# A nanobody against a lytic transglycosylase domain: review of the interface

A tyrosine on one of the target's helices sits in the middle of this site, within reach of all three CDRs of the starting nanobody. Around it lie aromatic and aliphatic side chains, with charged residues toward the edges. The target is a lytic transglycosylase domain-containing protein from Enterobacteriaceae, and the sequence shown may be only one domain of it.

Target sequence: MVDAPPSIPLPTCMVEAAQIYHIPLRGFLALWLTEGGKPGMKNKNKNGTYDYGAFQINTIWANKLASDFGVKAEQLQHDFCASAMASAYILKYNIILEGGDFWQGVGRYHSSGAAAA

Starting nanobody: QVQLQESGGGLVQAGGSLRLSCAASGRIDSKHFMGWYRQAPGKERELVATIDPLGITDYADSVRGRFTIARDNAKNTVYLQMNSLNPEDTAVYYCNARPFLATPDDPNAYWGQGTQVTVSS

The two are predicted to dock like this:
């Protein structure tokens, strides 16, 4: 089933990110709501890493994205749309690592972000 | 300033193959995400295939297994090999280049002018 938008409005960039990375939109929405993140947020984890921004992207991923694509953690922390785009990529990457299993990919996303993520 | 130019479109019979090329003029950062989109008359533009700077690819379900995207950084070019074409693949095909965090329509993204692909039955 192709992704359909929810009955309530979502930020356009979140919908676009899901389309670009072929992520089920409802699952991406569930991830965002479960993470509970907001622009500007920077939550410290027990292992000394941080979770940044609306999609609670962990320092490990922020560092990888900086190395691979030139991304800055400040942008992930403060820009909702940047956080959404990065999160969709990370989720797609984790789904691929789990053999295409969406919910196991979501689980990998949370575990790579440590405790509360 | 970057300009993208598609080529390789044309008329082909159903079951045939075409290879599209997207050549970049100017400076495309090796960290750009590249993609192919298509738009048929009266329809919204849709994503066909993407390739990231690491070589990871993805495809729309309608083309998976038939189309292959590939990237040649030395030639600053992205290709779309289209096999087993059917009339539903008829569209103008557009190349897009974007930084990782930008959407395809972001001011920092680039679009080509498009190349027509027509598949006759």
């Amino acid at each position: 089933m192709v992704d359909a938008p929810p009955s309530i409005p979502l930020p356009t960039c979140m919908v676009e990110a899901a389309q670009i990375y072929h992520i089920p939109l409802r699952g991406f929405l569930a991830l965002w709501l479960t993470e509970g993140g907001k622009p500007g947020m920077k939550n410290k984890n027990k292992n000394g890493t941080y979770d940044y921004g609306a999609f609670q992207i962990n320092t490990i991923w922020a560092n990888k994205l900086a190395s691979d694509f030139g991304v800055k953690a400040e942008q992930l922390q403060h820009d909702f749309c940047a956080s959404a785009m990065a999160s969709a990529y990370i989720l797609k990457y984790n789904i691929i690592l789990e053999g295409g299993d969406f919910w196991q990919g979501v689980g990998r996303y949370h575990s790579s972000g440590a405790a509360a993520a | 300033q970057v300009q993208l130019q598609e080529s390789g479109g044309g008329l082909v019979q159903a079951g045939g193959s075409l290879r599209l090329s997207c050549a970049a003029s100017g400076r495309i950062d090796s960290k750009h995400f590249m993609g192919w989109y298509r738009q048929a008359p009266g329809k919204e533009r849709e994503l066909v295939a993407t390739i990231d700077p690491l070589g990871i690819t993805d495809y729309a379900d309608s083309v998976r297994g038939r189309f292959t995207i590939a990237r040649d950084n030395a030639k600053n070019t992205v290709y779309l090999q289209m096999n087993s074409l059917n009339p539903e693949d008829t569209a103008v095909y557009y190349c897009n280049a974007r930084p990782f965090l930008a959407t395809p329509d972001d001011p920092n993204a680039y679009w080509g002018q498009g190349t027509q692909v027509t598949v006759s039955s």

Every structure and binding verdict here is computed, and none has been tested by experiment. Residues are numbered sequentially along each chain, not by an antibody scheme; the central tyrosine is target Y89. Mutations are always in the binder, and each mutant is built from and compared with the incumbent, the best design so far.

## The polar contacts and their neighbors

The first mutant is D58→Y/R98→H. In CDR2, D58 rests against target H22 and forms a salt bridge with target K92; in CDR3, R98 hydrogen-bonds to target Y21. As a variant of the starting design, it is predicted to be a much weaker binder. It has no reliable docked position, so new contacts cannot be read. Tyrosine cannot supply the salt bridge and histidine lacks arginine's reach, and either loss could be responsible.

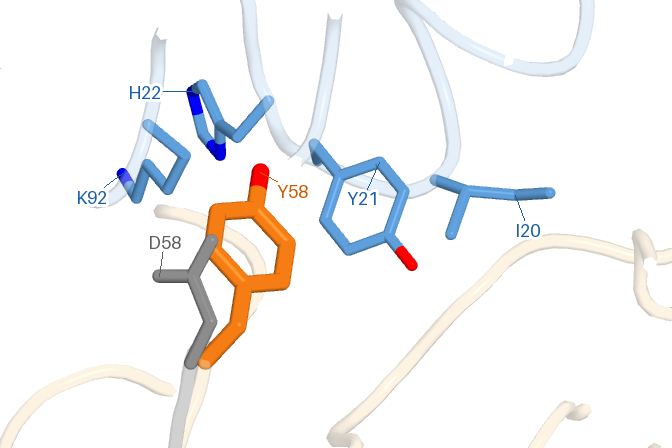
D58→Y, laid onto the earlier design's pose near target I20, Y21, H22 and K92, with the old side chain gray, the new one orange and target residues blue. Dashes in these pictures mark polar contacts in a single prediction; the description keeps to bonds found in a majority of the models.

D52→Y/L101→Y replaces a CDR2 hydrogen bond to target Y89 and a CDR3 leucine nestled among target V71, Q75, L76, A82 and A86. The predicted call is that it sharply reduces binding. Again the model cannot place the nanobody with confidence. A rigid, hydroxyl-tipped ring may fit poorly into the leucine's mostly aliphatic niche, but the two mutations cannot be separated.

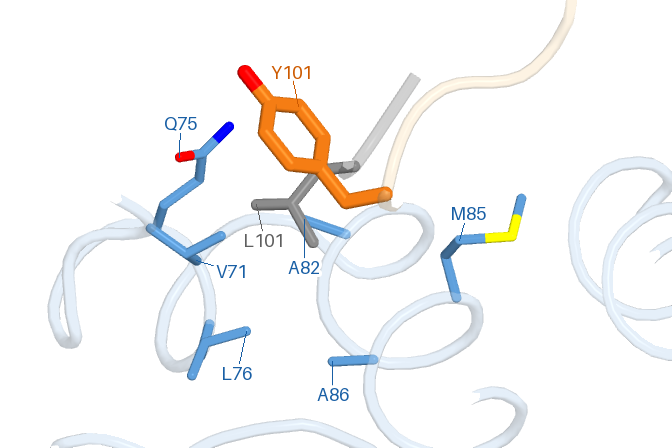
L101→Y beside target V71, Q75, L76, A82, M85 and A86.

D58→W/T103→K removes the salt bridge to target K92 along with a CDR3 threonine lying against target E16 and M85. Modelled binding goes down, and the starting design remains the incumbent. Binder W58 hydrogen-bonds to the backbone of target Q19 and leans on Q19, I20 and H22, while binder K103 touches target C81. The pose shifts: binder F33 leaves target Y21, F69 and Y89 for I20, and binder D52 picks up target Y21. The new contacts apparently fail to repay the loss of that aromatic seat and the salt bridge.

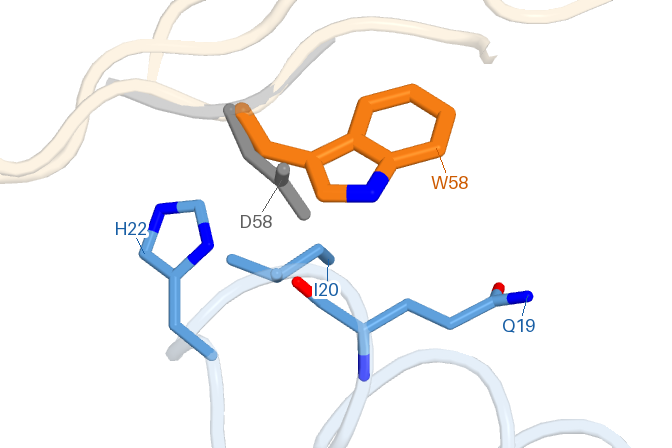
D58→W near target Q19, I20 and H22, with the old binder laid onto the new pose.

## The aromatic center and CDR2

F33→Y/P104→K alters the CDR1 ring that sits among target Y21, F69 and Y89, and the CDR3 proline that touches target I20. This mutant is expected to be far less able to bind. No dependable complex emerges. The added hydroxyl may lack room among the target's rings, or lysine may be a poor partner for the isoleucine.

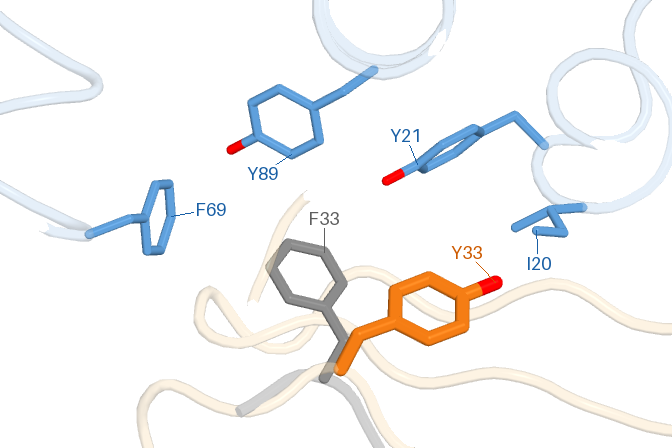
F33→Y with target I20, Y21, F69 and Y89.

F33→Y/L54→W/Y59→L pairs the same CDR1 mutation with changes to L54, which contacts target F69, and Y59, which only grazes target H22. Predicted affinity is much lower than the incumbent's, and the placement is again uncertain. Suspicion falls on F33→Y because it is shared with the previous mutant, although it is never tested alone and a bulky tryptophan could also crowd the interface.

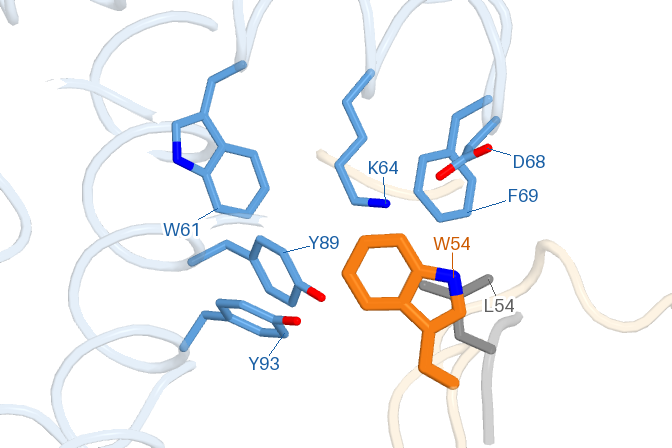
L54→W with target W61, K64, D68, F69, Y89 and Y93.

D52→W/T103→S gives up the hydrogen bond from binder D52 to target Y89 and trims the threonine that meets target E16 and M85. The result is a stronger predicted binder, and it becomes the incumbent. Binder W52 spreads across target Y21, Y89, K92, Y93 and I96, while binder S103 only brushes the target. Binder K31 and L54 lose contact with target F69, and binder L101 with target Q75. The indole is the likelier source of the gain, since it covers a broad, largely nonpolar surface that aspartate cannot, but the serine's share is unknown.

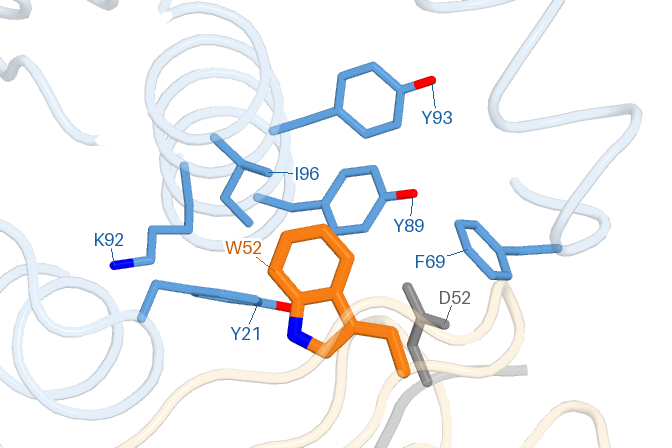
D52→W with target Y21, F69, Y89, K92, Y93 and I96.

## The rim near target D68 and I20

In L54→R/P104→F, the outgoing leucine is by now only marginally in touch with target D68 and Y89, and the proline rests on target I20. The model's call is enhanced binding, so both mutations join W52 and S103 in the incumbent. Binder R54 forms a salt bridge with target D68, despite the like charge of target K64 nearby. Binder F104 keeps the I20 contact with a larger hydrophobic face, and binder D105 comes close to the similarly charged target E16. Either the ion pair or the ring could account for the improvement.

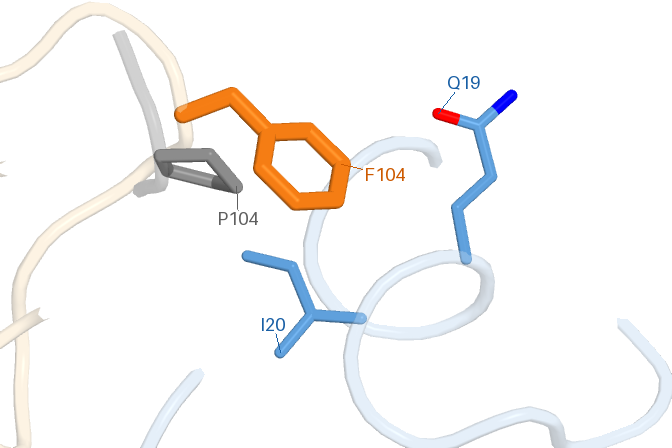
P104→F beside target Q19 and I20.

L101→V/F104→V shrinks two CDR3 hydrophobes: the leucine against target V71, A82 and M85, and the phenylalanine against target I20. Computed binding falls steeply. Binder V101 still reaches target V71 and A82 but not M85, binder V104 still meets target I20, and binder K31 regains target F69. The contacts change too little to explain so large a drop. Short, β-branched side chains may fill these spaces less well or alter the loop's shape.

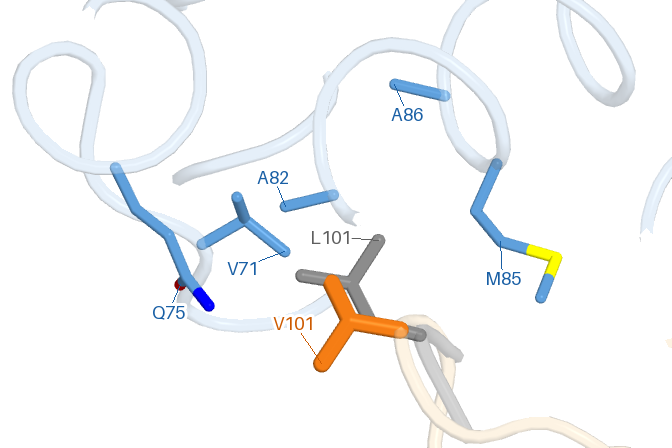
L101→V with target V71, Q75, A82, M85 and A86.

## The rings facing target F69 and Y89

F33→S/Y59→A removes one ring that lies on target F69 and Y89 and another at the fringe of target H22. The prediction leaves this mutant less able to bind. Binder S33 scarcely reaches target F69, and binder A59 makes no lasting contact. Binder W52 also loses target Y93, and binder D58 loses its hydrogen bond and packing with target H22. Binder K31, P53 and L101 gain contacts elsewhere, but these seem not to replace the support the rings gave to the center and to CDR2.

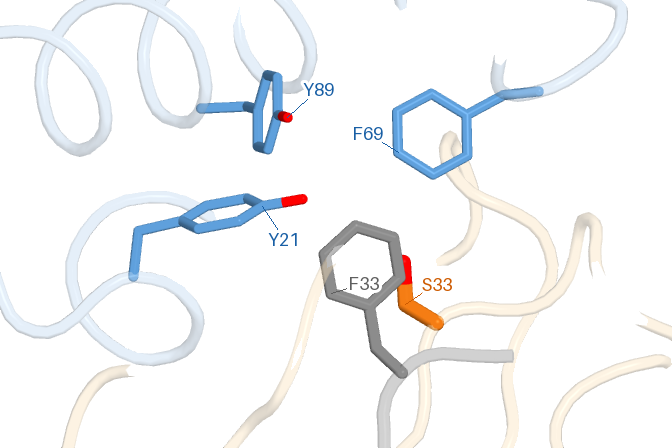
F33→S with target Y21, F69 and Y89.

F100→Y/S103→N changes the CDR3 phenylalanine enclosed by target L65, F69, V71, A86 and Y89, and the serine that skims target E16, I20 and M85. Expected affinity is far below the incumbent's. Binder Y100 keeps those neighbors except A86, binder N103 hydrogen-bonds to target E16, and binder I56 adds a contact with target I96. The contacts alone do not account for the loss, though burying a hydroxyl in a hydrophobic pocket is a plausible cost.

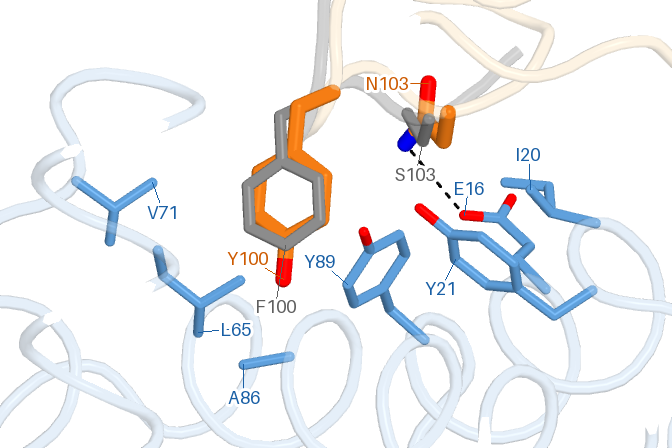
F100→Y/S103→N with target E16, I20, Y21, L65, V71, A86 and Y89.

Y59→F/F100→L/S103→R revisits that enclosed phenylalanine and lightly engaged serine, and removes the hydroxyl from the tyrosine near target H22. This mutant is predicted to bind more strongly, and all three mutations pass into the incumbent. Binder R103 forms a salt bridge with target E16 and lies along target C13, C81 and M85. Binder L100 contacts target L65, F69 and Y89, and its backbone hydrogen-bonds to target Y21. Binder F59 stays peripheral, binder K31 gains target D68 and F69, and binder W52 loses target Y21. Arginine plausibly suits this spot by combining a long nonpolar stem with a charge that complements the glutamate, but the leucine may contribute as well.

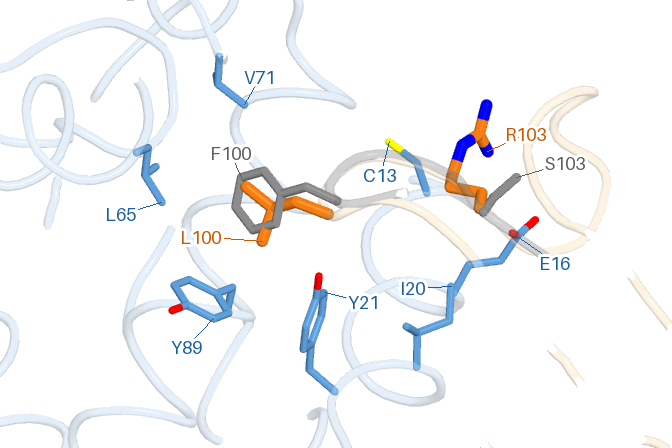
F100→L/S103→R with target C13, E16, I20, Y21, L65, V71 and Y89.

## CDR3 along target E16 and M85

In the incumbent, binder F104 covers target E16, Q19 and I20 and makes a backbone hydrogen bond to E16, while binder D105 has no persistent partner. F104→K/D105→H replaces both, and the computed effect is reduced binding. Binder K104 touches only target E16, without the hydrogen bond or a salt bridge, and binder H105 stays unengaged. Binder W52 regains target Y21, but binder K31, F33 and R98 lose target F69, Y21 and I20, respectively. Covering I20 seems to matter more here than offering the glutamate another positive charge.

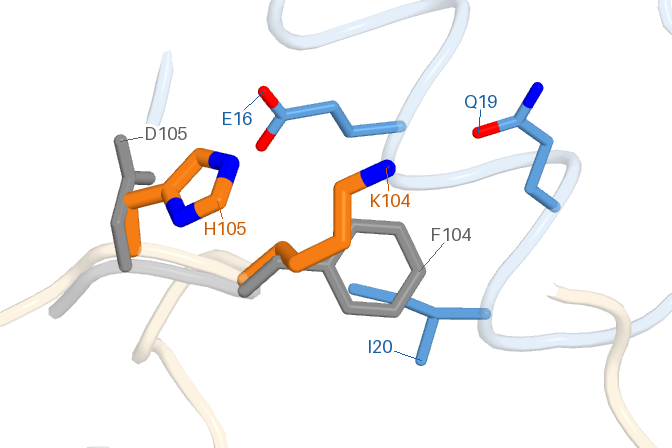
F104→K/D105→H near target E16, Q19 and I20.

K31→F/L101→Y swaps the CDR1 lysine lying against target D68 and F69, and the leucine seated on target V71, A82, M85 and A86. Predicted binding goes down. Binder F31 keeps the lysine's partners and binder L100 gains target A86, but binder Y101 makes only glancing contact with target V71, Q75, A82 and M85. The tyrosine appears unable to settle where leucine does, although losing a positive charge beside target D68 may also count.

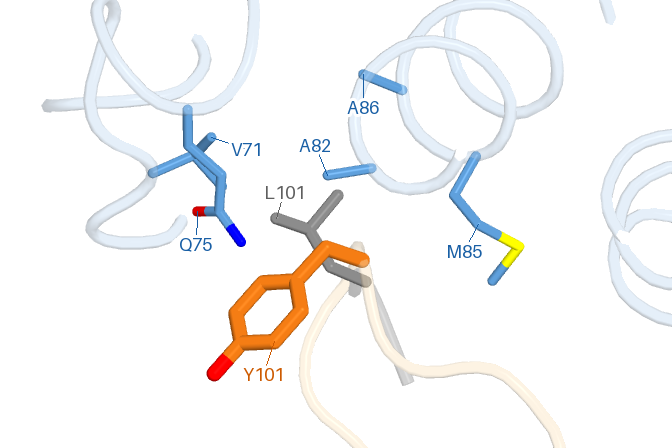
L101→Y with target V71, Q75, A82, M85 and A86.

L101→Y/R103→K combines that same leucine replacement with a change to the arginine that bridges to target E16 and lines C13, C81 and M85. The modelled mutant is much less able to bind. Binder Y101 holds only target A82, and binder K103 keeps target C13 and C81 but loses E16 and M85. Binder L100 gains target V71 and A86, while binder K31 loses target D68 and binder F104 loses target Q19. Positive charge alone seems insufficient at 103; arginine's reach and broad guanidinium group probably matter.

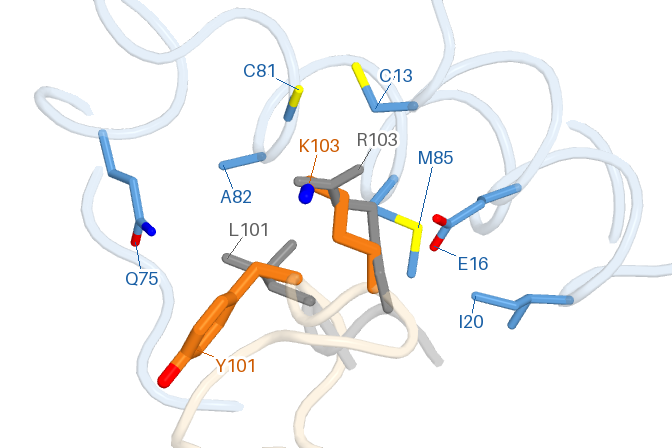
L101→Y/R103→K with target C13, E16, I20, Q75, C81, A82 and M85.

## The flanks at target I96 and E16

W52→T/P99→G/F104→D replaces the indole on target Y89, K92, Y93 and I96, a CDR3 proline with no steady contact, and the ring over target E16, Q19 and I20. Predicted affinity is far lower. Binder T52 only just reaches target Y89, binder G99 grazes target Y21, and binder D104 puts a negative charge beside target E16. Smaller contacts rearrange too, with binder D58 losing its packing against target H22. Lost hydrophobic cover, charge repulsion and a looser loop could all contribute.

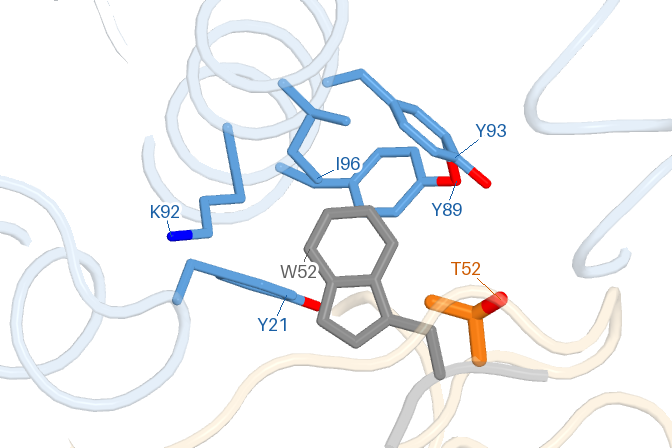
W52→T with target Y21, Y89, K92, Y93 and I96.

K31→L/I56→T/R103→N changes the lysine on target D68 and F69, the CDR2 isoleucine on target Y93 and I96, and the arginine paired with target E16. Against the incumbent, it is predicted to be a much weaker binder. Binder L31 has no stable contact, and binder T56 retains only a faint one with target I96. Binder N103 touches and hydrogen-bonds to target E16, but lacks the salt bridge and the contacts with target C13, C81 and M85. Separate parts of the interface thin at once, so no single mutation can be blamed.

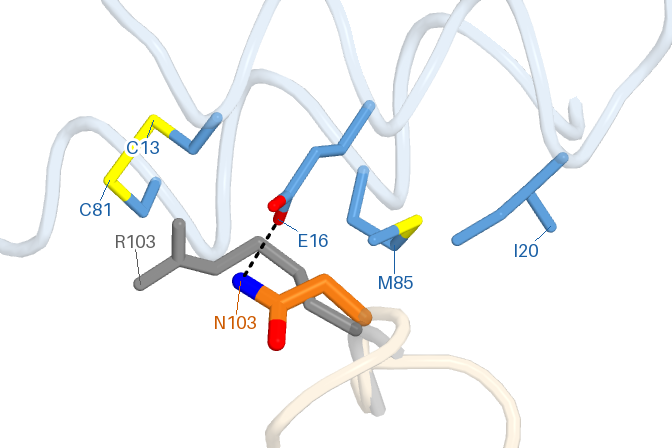
R103→N with target C13, E16, I20, C81 and M85.

## What the target favors

The best design overall carries D52→W/L54→R/Y59→F/F100→L/T103→R/P104→F. It is predicted to bind far better than the starting nanobody, with a confidently modelled interface.

Final nanobody: QVQLQESGGGLVQAGGSLRLSCAASGRIDSKHFMGWYRQAPGKERELVATIWPRGITDFADSVRGRFTIARDNAKNTVYLQMNSLNPEDTAVYYCNARPLLARFDDPNAYWGQGTQVTVSS

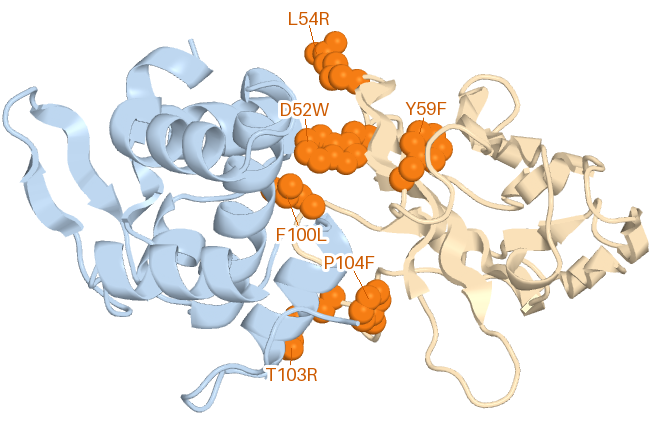
The whole final complex, with the target pale blue, the binder pale orange and the side chains that differ from the start as orange spheres.

Every mutant combines mutations, so the preferences at individual positions are inferences. At the center, the predictions favor hydrophobic side chains without hydroxyls: binder F33 against target Y21, F69 and Y89, and binder L100 against target L65, F69 and Y89, where phenylalanine also serves. Binder L101 suits the niche formed by target V71, A82, M85 and A86. On the flanks, they favor binder W52 and I56 over the target Y93 and I96 patch, and binder F104 over target Q19 and I20.

The favored polar contacts are binder R103 with target E16, binder D58 with target H22 and K92, and binder R98 with target Y21, while binder K31 lies against target D68 and F69. Binder R54 and F59 are less certain, since neither is among the final interface's main contacts and the R54 salt bridge does not appear there.

The predictions argue against tyrosine at binder positions 33, 100 and 101, aromatics at 58, and lysine or asparagine at 103. They also disfavor shrinking the side chains at 33, 52, 56 and 101, or replacing the ring at 104 with a small or charged residue.